Q: The target is a cytochrome c domain-containing protein from Acidiferrobacter sp. SPIII_3.

Target sequence: MAPPVAAPGQSANPKLVAAGRKLFMGGKIADHLPACMACHGATGRGLLPWFPRLAGQHQAYVIAQLQAFKDKTRTNDPHAIMRTVAGKLSTAQMTALAAYVHTL

Starting nanobody sequence: EVQLVESGGGLVQPGGSLRLSCTTSTSISSLFSIGWYRQAPGKQRELVASILRGGSTNYADSMKGRFTISRDNARNTVFLEMNNLTTEDTAVYYCNALLLSPRRGLLDYWGQGTQVTVSS

This is the structural model for those sequences.
Amino acid sequence: MAPPVAAPGQSANPKLVAAGRKLFMGGKIADHLPACMACHGATGRGLLPWFPRLAGQHQAYVIAQLQAFKDKTRTNDPHAIMRTVAGKLSTAQMTALAAYVHTL
Amino acid sequence: EVQLVESGGGLVQPGGSLRLSCTTSTSISSLFSIGWYRQAPGKQRELVASILRGGSTNYADSMKGRFTISRDNARNTVFLEMNNLTTEDTAVYYCNALLLSPRRGLLDYWGQGTQVTVSS
């Protein structure tokens, strides 16, 4: 079964989206990773000025920004909060989160 | 070290209400965030509601306007008011606090949990 042609804001990989949802809503206790929605909101719309909108964002951009926080090449996060969060994420988790927030 | 103690769980009928409390060993205003997660049998722990230091609140969509988080800074206590409960709300509810440490980054602290059971 071929995946449907994705429009902006949609993902063709439901298992990846489901994995991202679990991380977004619950974090991962074993990794001390907080739920992303605790700051970015349940619908990913963010909270200005420091918690930007994630809802519908392009997957490549989300992955690039999480990697930049993890690598500390993006440092505009207050108190290093996203650098700390991104430091706890694997590339697979970044990919799953990007897939999920794209559907929001 | 931040210690968190939950109370107020119990057995309630569908449609009923409960108020959970979480008392902290430190000032709530010094925490980055404080809130509630829940874990239903066989499921992963999920955020229910949180309050950020600036007072902003977030709720999971599953609340559907039924849950309200609030705080009493003078008593170092955060509350979760749960209304119109259904069997889907049956879970252990955990208090969670996040603290920003200059040396160690973002630290998380958890209570022991309080059981909420919604059953006829």
């Amino acid at each position: 079964m071929a995946p449907p042609v994705a429009a902006p804001g949609q993902s063709a990989n439901p298992k990846l989206v489901a994995a991202g949802r679990k991380l977004f809503m619950g974090g991962k206790i074993a990794d001390h990773l907080p739920a992303c929605m605790a700051c970015h909101g349940a619908t990913g719309r963010g909270l200005l000025p420091w918690f930007p909108r994630l809802a519908g964002q392009h997957q490549a951009y989300v992955i690039a920004q999480l990697q930049a926080f993890k690598d500390k090449t993006r440092t505009n996060d207050p108190h290093a909060i996203m650098r700390t969060v991104a430091g706890k994420l694997s590339t697979a988790q970044m990919t799953a989160l990007a897939a999920y927030v794209h559907t929001l | 070290e931040v210690q968190l103690v939950e109370s107020g769980g119990g057995l309630v009928q569908p449609g009923g209400s409960l108020r959970l409390s979480c008392t902290t060993s430190t000032s709530i205003s010094s925490l980055f965030s404080i809130g509630w997660y829940r874990q239903a049998p066989g499921k992963q722990r999920e955020l229910v509601a949180s309050i950020l230091r600036g007072g902003s609140t977030n709720y999971a969509d599953s609340m559907k306007g039924r849950f309200t988080i609030s705080r009493d800074n003078a008593r170092n206590t955060v509350f979760l008011e749960m209304n119109n409960l259904t069997t889907e709300d049956t879970a252990v509810y955990y208090c969670n606090a996040l603290l920003l440490s200059p040396r160690r980054g973002l630290l998380d602290y958890w209570g022991q949990g309080t059981q909420v059971t919604v059953s006829s």

A: Every structure and every effect on binding here is computed, not measured, and reflects how a structure prediction model judges the interface.

Q: Numbering sequentially along each chain, the first edit is L106M, in the binder's CDR3. How does it fare?

A: It ranks about level with the start, which remains the working design. Leu106 rests against the target's Pro34, Ile81 and Thr84, and its backbone hydrogen-bonds to Lys88. Methionine keeps Pro34 and Thr84 and trades the others for Val85, apparently an even exchange.

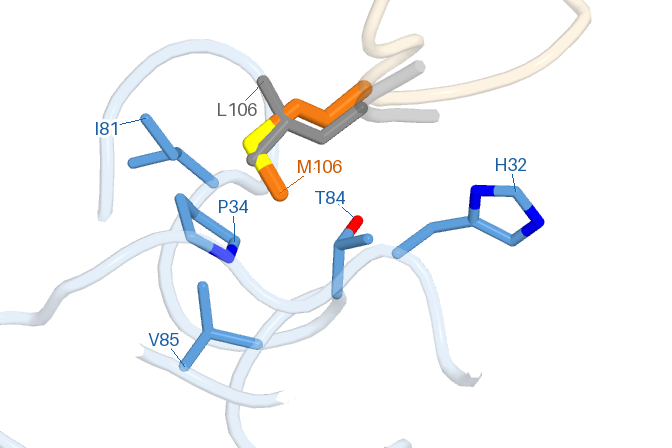
L106M, with the old side chain in gray, the new one in orange, and target residues including Pro34, Ile81, Thr84 and Val85 in blue. These views use one predicted model apiece and draw its polar contacts as dashes; the text goes by what most predictions agree on, which may be fewer bonds.

Q: What about D108N, also in CDR3?

A: That is a large predicted loss. Asp108 lies against the target's His32 and hydrogen-bonds to it; with asparagine, the binder cannot be placed reliably. Asparagine is similar in size and can also form hydrogen bonds, so the contacts leave the size of the drop unexplained.

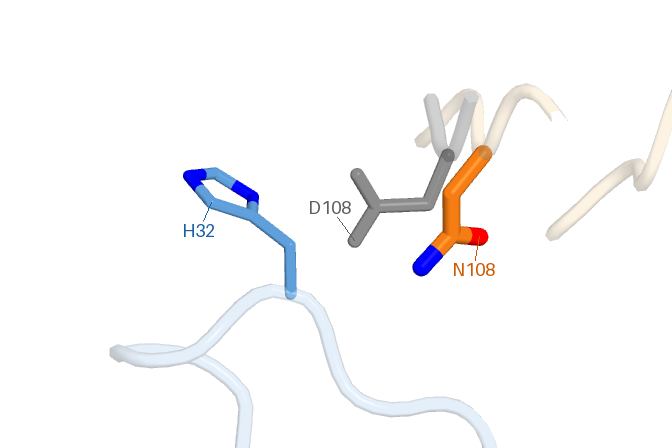
D108N beside the target's His32.

Q: And L52G, in CDR2?

A: It ranks far worse. Leu52 sits against the target's Cys39 and Phe51, and the glycine design has no dependable binding mode. Removing the side chain probably uncovers this hydrophobic patch and may loosen the loop.

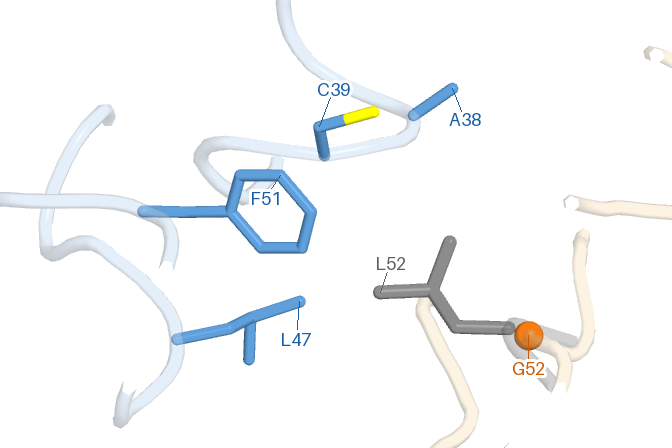
L52G with the target's Ala38, Cys39, Leu47 and Phe51.

Q: What does R53S do, one position along?

A: The ranking hardly moves, and the edit is not kept. Neither arginine nor serine holds a lasting contact with the target, which may be why losing a long, charged side chain matters so little.

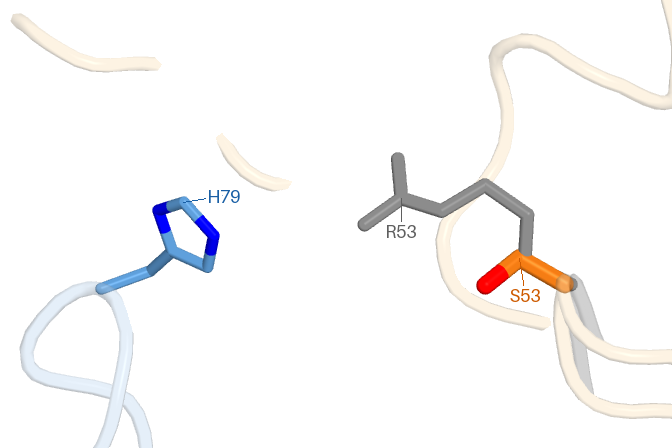
R53S with the target's His79.

Q: How does L100T, in CDR3, compare?

A: It scores on a par with the working design, so Leu100 stays. Both side chains touch the target's His79 and Ile81, suggesting that a smaller, more polar residue can supply the same packing.

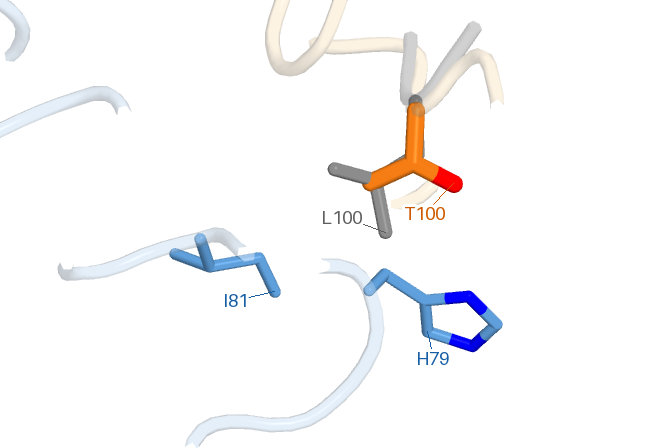
L100T with the target's His79 and Ile81.

Q: What happens with F32N, in CDR1?

A: It is predicted to diminish binding sharply. The binder's Phe32 nestles against the target's Cys39, Phe51 and Ile81, whereas the asparagine design yields no trustworthy complex. A small polar amide is probably a poor substitute for a ring among these nonpolar residues.

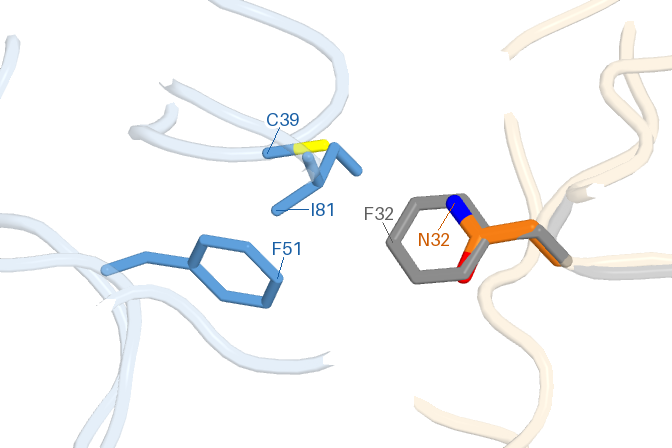
F32N, laid onto the earlier design's pose, with the target's Cys39, Phe51 and Ile81.

Q: And L98F, in CDR3?

A: It ranks about the same and is not carried forward. Leucine and phenylalanine both lean on the target's Pro34, so either hydrophobic group seems to serve. A salt bridge also appears between the binder's Glu46 and the target's Arg21, with no net benefit.

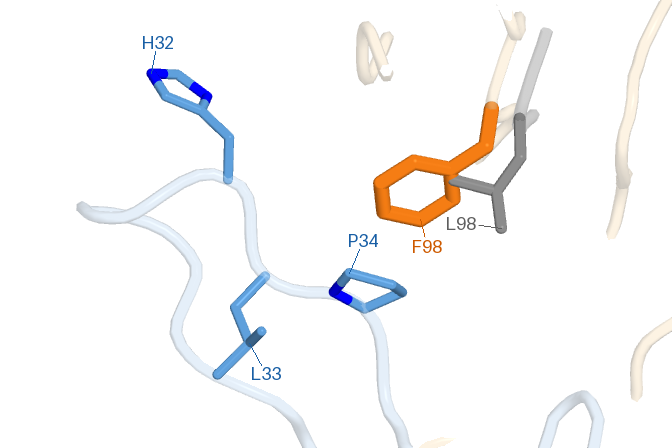
L98F with the target's His32, Leu33 and Pro34.

Q: Back at binder position 108, what does D108P give?

A: A predicted loss. Proline still touches the target's His32 but cannot make aspartate's hydrogen bond. Giving up that bond with no new contact in return is a plausible cause.

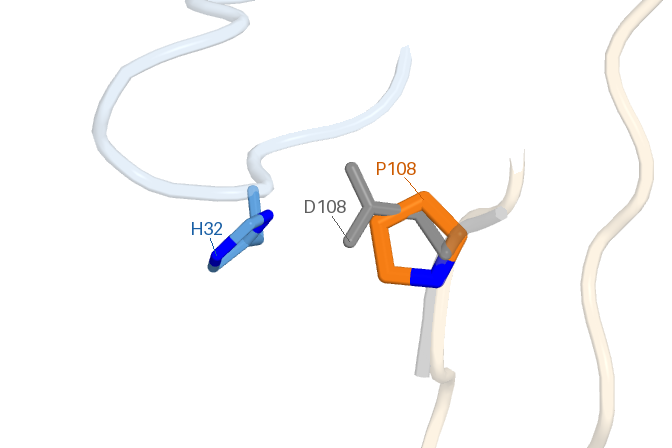
D108P beside the target's His32.

Q: And D108G?

A: It scores below the working design too. Glycine only grazes the target's His32, so the hydrogen bond and most of the packing are gone, again with nothing apparent to compensate.

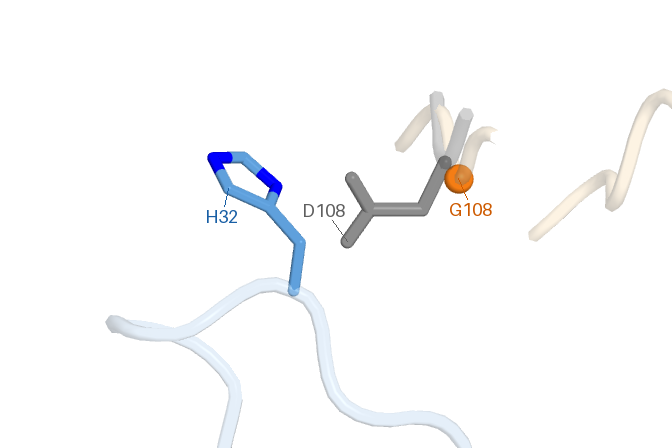
D108G beside the target's His32.

Q: What about S50V, in CDR2?

A: It ranks better and becomes the working design. Ser50 hydrogen-bonds to the backbone of the target's Ala38, while valine packs against that residue, a nonpolar pairing that may suit alanine better. The binder's Asn58 also gains packing on Ala38, and its Glu46 forms the salt bridge to the target's Arg21. That bridge brings no gain with L98F, so packing is the likelier explanation.

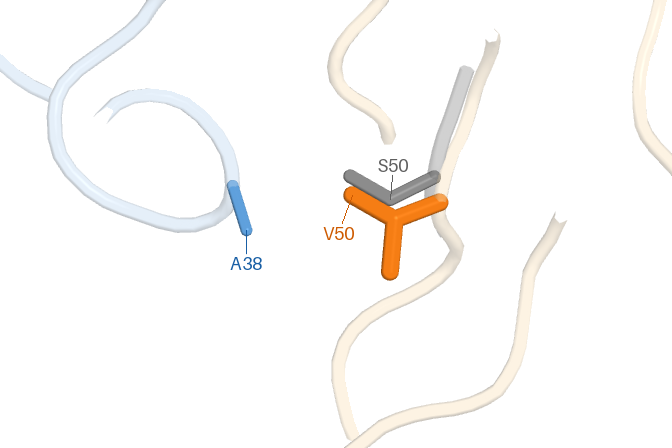
S50V beside the target's Ala38.

Q: With Val50 in place, how does L106Y fare in CDR3?

A: It is predicted to boost binding, and the working design now carries both edits. Tyrosine keeps leucine's packing against the target's Pro34, Ile81 and Thr84, extends it to Val85 and Lys88, and hydrogen-bonds to the backbone of His32. A broad ring with a polar tip seems well suited to spanning this loop and helix. The binder's Asn58 loses its added packing on the target's Ala38.

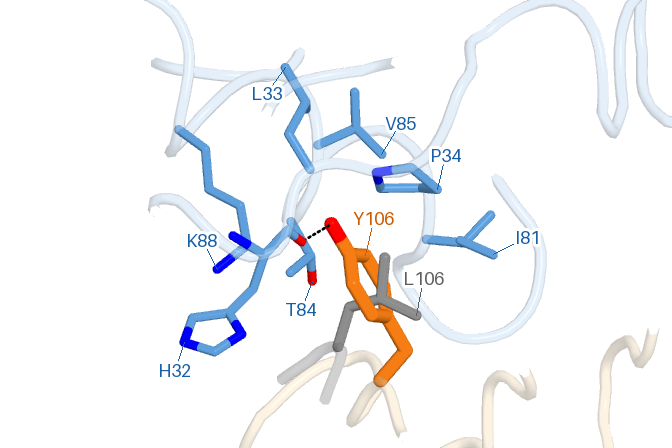
L106Y with target residues including His32, Pro34, Ile81, Thr84, Val85 and Lys88.

Q: What does the same substitution do at binder position 100, as L100Y?

A: It scores far below the working design. Leu100 now rests on the target's His79 alone, as does tyrosine, but the binder's Tyr106 loses its contact with the target's Lys88. Since threonine is tolerated here in the starting design, the extra bulk may be shifting CDR3, though the contacts only partly explain so large a drop.

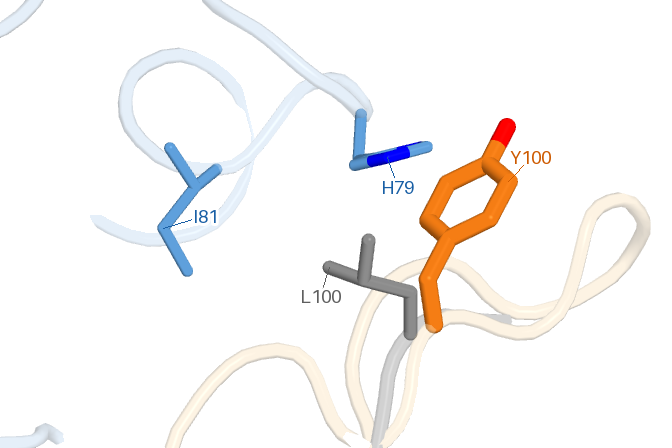
L100Y with the target's His79 and Ile81.

Q: And R104K, in the same loop?

A: There is no real predicted change, so Arg104 stays. Both positively charged residues merely brush the target's Thr84, which suggests a peripheral position. The binder's Phe32 loses contact with the target's Cys39 at no evident cost.

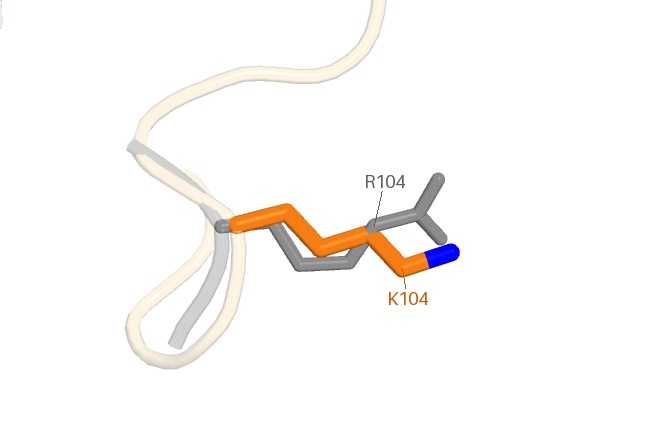
R104K, with no target residue close enough to be drawn.

Q: How does N58T, in CDR2, turn out?

A: It ranks worse. Asn58 hydrogen-bonds to the backbone of the target's Ala38; threonine instead touches Met37 and Gly41. The shorter side chain probably cannot reach the same partner, and its new packing seems not to make up the difference.

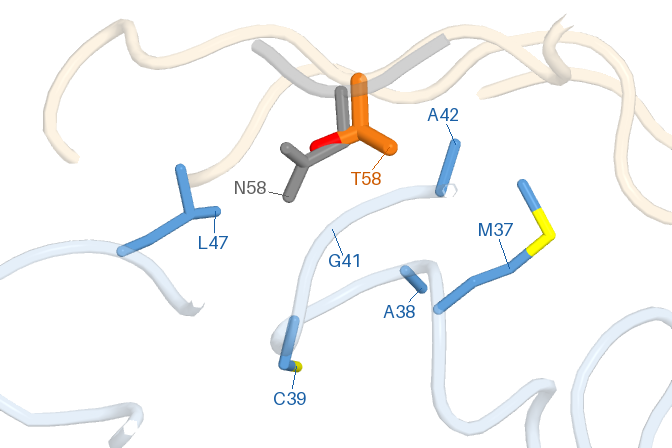
N58T with target residues including Met37, Ala38 and Gly41.

Q: What comes of L98D, in CDR3?

A: A large predicted loss. Leu98 covers the target's Pro34, and with aspartate no reliable arrangement of the two proteins emerges. Given that phenylalanine is tolerated, the likely problem is burying a charge against proline's nonpolar ring.

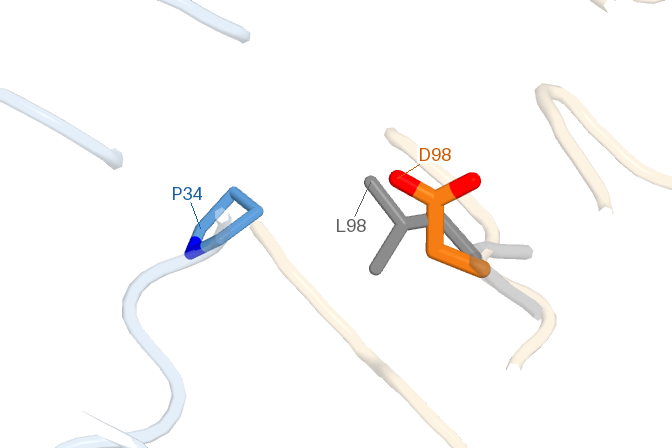
L98D, laid onto the earlier design's pose, with the target's Pro34.

Q: What does D108G do now that the binder has Val50 and Tyr106?

A: Once more it is predicted to diminish binding. Asp108 still packs and hydrogen-bonds with the target's His32, while glycine keeps no consistent contact. The gains elsewhere do not appear to make this side chain dispensable.

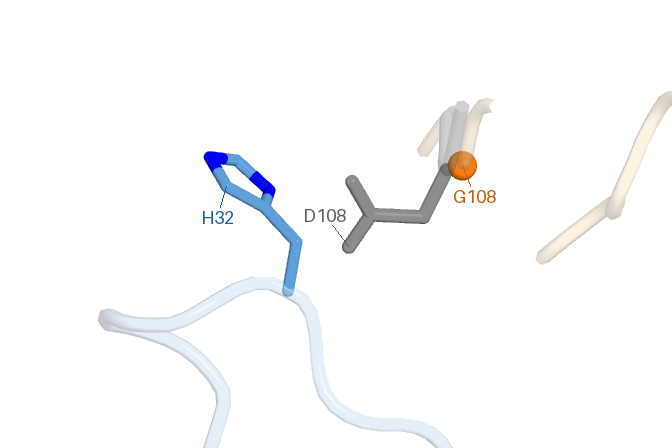
D108G in the design carrying Val50 and Tyr106, beside the target's His32.

Q: And Y106T?

A: It ranks far worse than the working design. Threonine only skims the target's Ile81, Thr84 and Lys88, losing tyrosine's contacts with Pro34 and Val85 and its bond to the His32 backbone. It seems too short to span the site.

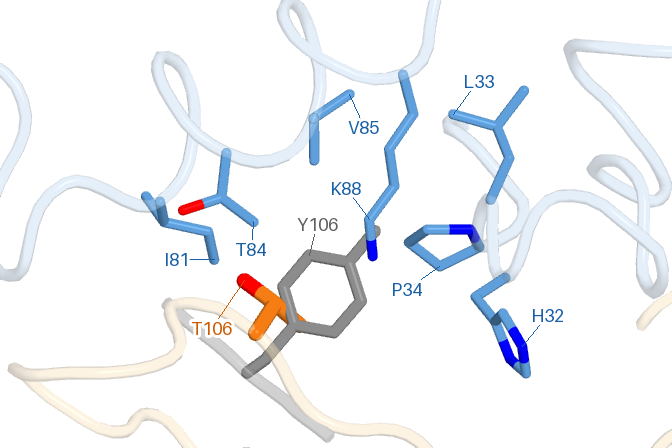
Y106T with target residues including His32, Pro34, Ile81, Thr84 and Lys88.

Q: How about Y106V, similar in shape to threonine but nonpolar?

A: It also scores far below. Of tyrosine's partners on the target, valine retains only Ile81. Reach therefore seems to matter more than hydrophobicity alone: leucine and methionine cover part of this surface, the two short residues little, and tyrosine the most.

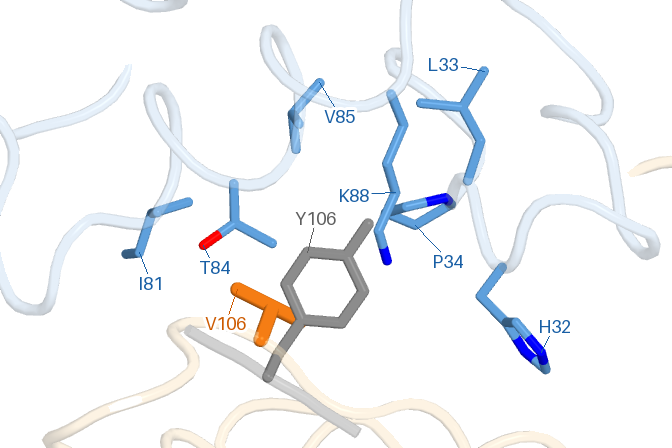
Y106V with target residues including His32, Pro34, Ile81 and Val85.

Q: What does D108L give?

A: Roughly a tie, leaving the working design unchanged. Leucine lacks aspartate's hydrogen bond to the target's His32 but packs against His32, Leu33 and Pro34. Meanwhile, the binder's Phe32 and Trp110 lose touch with the target's Cys39 and Ile29, respectively. Wider packing can apparently replace the bond, so a negative charge does not look essential here.

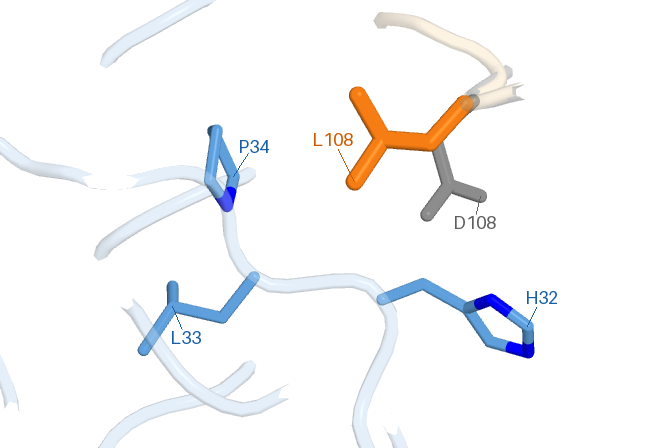
D108L with the target's His32, Leu33 and Pro34.

Q: Which design is best overall?

A: The one carrying S50V and L106Y. It ranks far better than the start, and its predicted interface is moderately confident.

Final sequence: EVQLVESGGGLVQPGGSLRLSCTTSTSISSLFSIGWYRQAPGKQRELVAVILRGGSTNYADSMKGRFTISRDNARNTVFLEMNNLTTEDTAVYYCNALLLSPRRGYLDYWGQGTQVTVSS

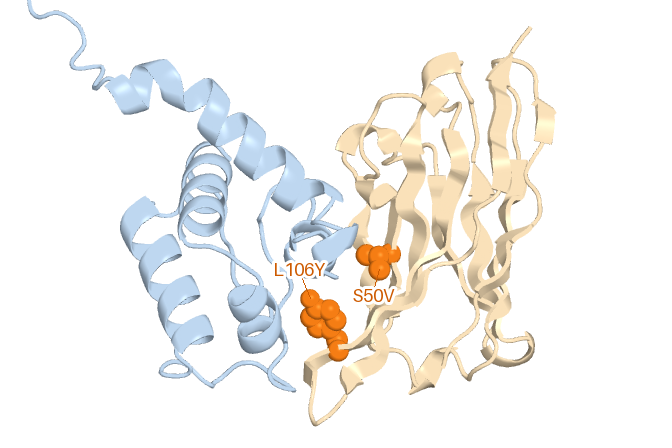
The whole final complex, with the target in pale blue, the binder in pale orange, and the changed side chains, Val50 and Tyr106, as orange spheres.

Q: What does this target want from a binder?

A: The predictions favor broad nonpolar packing, supported by hydrogen bonds to the target's backbone. Tyrosine at binder position 106 offers both, reaching from the target's His32 and Pro34 to its helical residues between Ile81 and Lys88. Around the target's Ala38, they favor valine over serine at binder position 50 and hydrogen-bonding asparagine over threonine at 58.

They also favor sizeable hydrophobic residues at binder positions 32 and 52, facing the target's Cys39 and Phe51, and leucine or phenylalanine at 98, facing its Pro34. Binder position 108 does best with aspartate bonding to the target's His32 or leucine packing more widely. The framework's Tyr37, Gln44, Arg45, Leu47 and Trp110, along with Ser56 in CDR2, also contact the target, but no edit tests them. Binder positions 53 and 104 tolerate the one substitution tried at each.

In the binder, the predictions argue against short side chains at 106, tyrosine's bulk at 100, asparagine at 32, glycine at 52, aspartate at 98, and asparagine, proline or glycine at 108.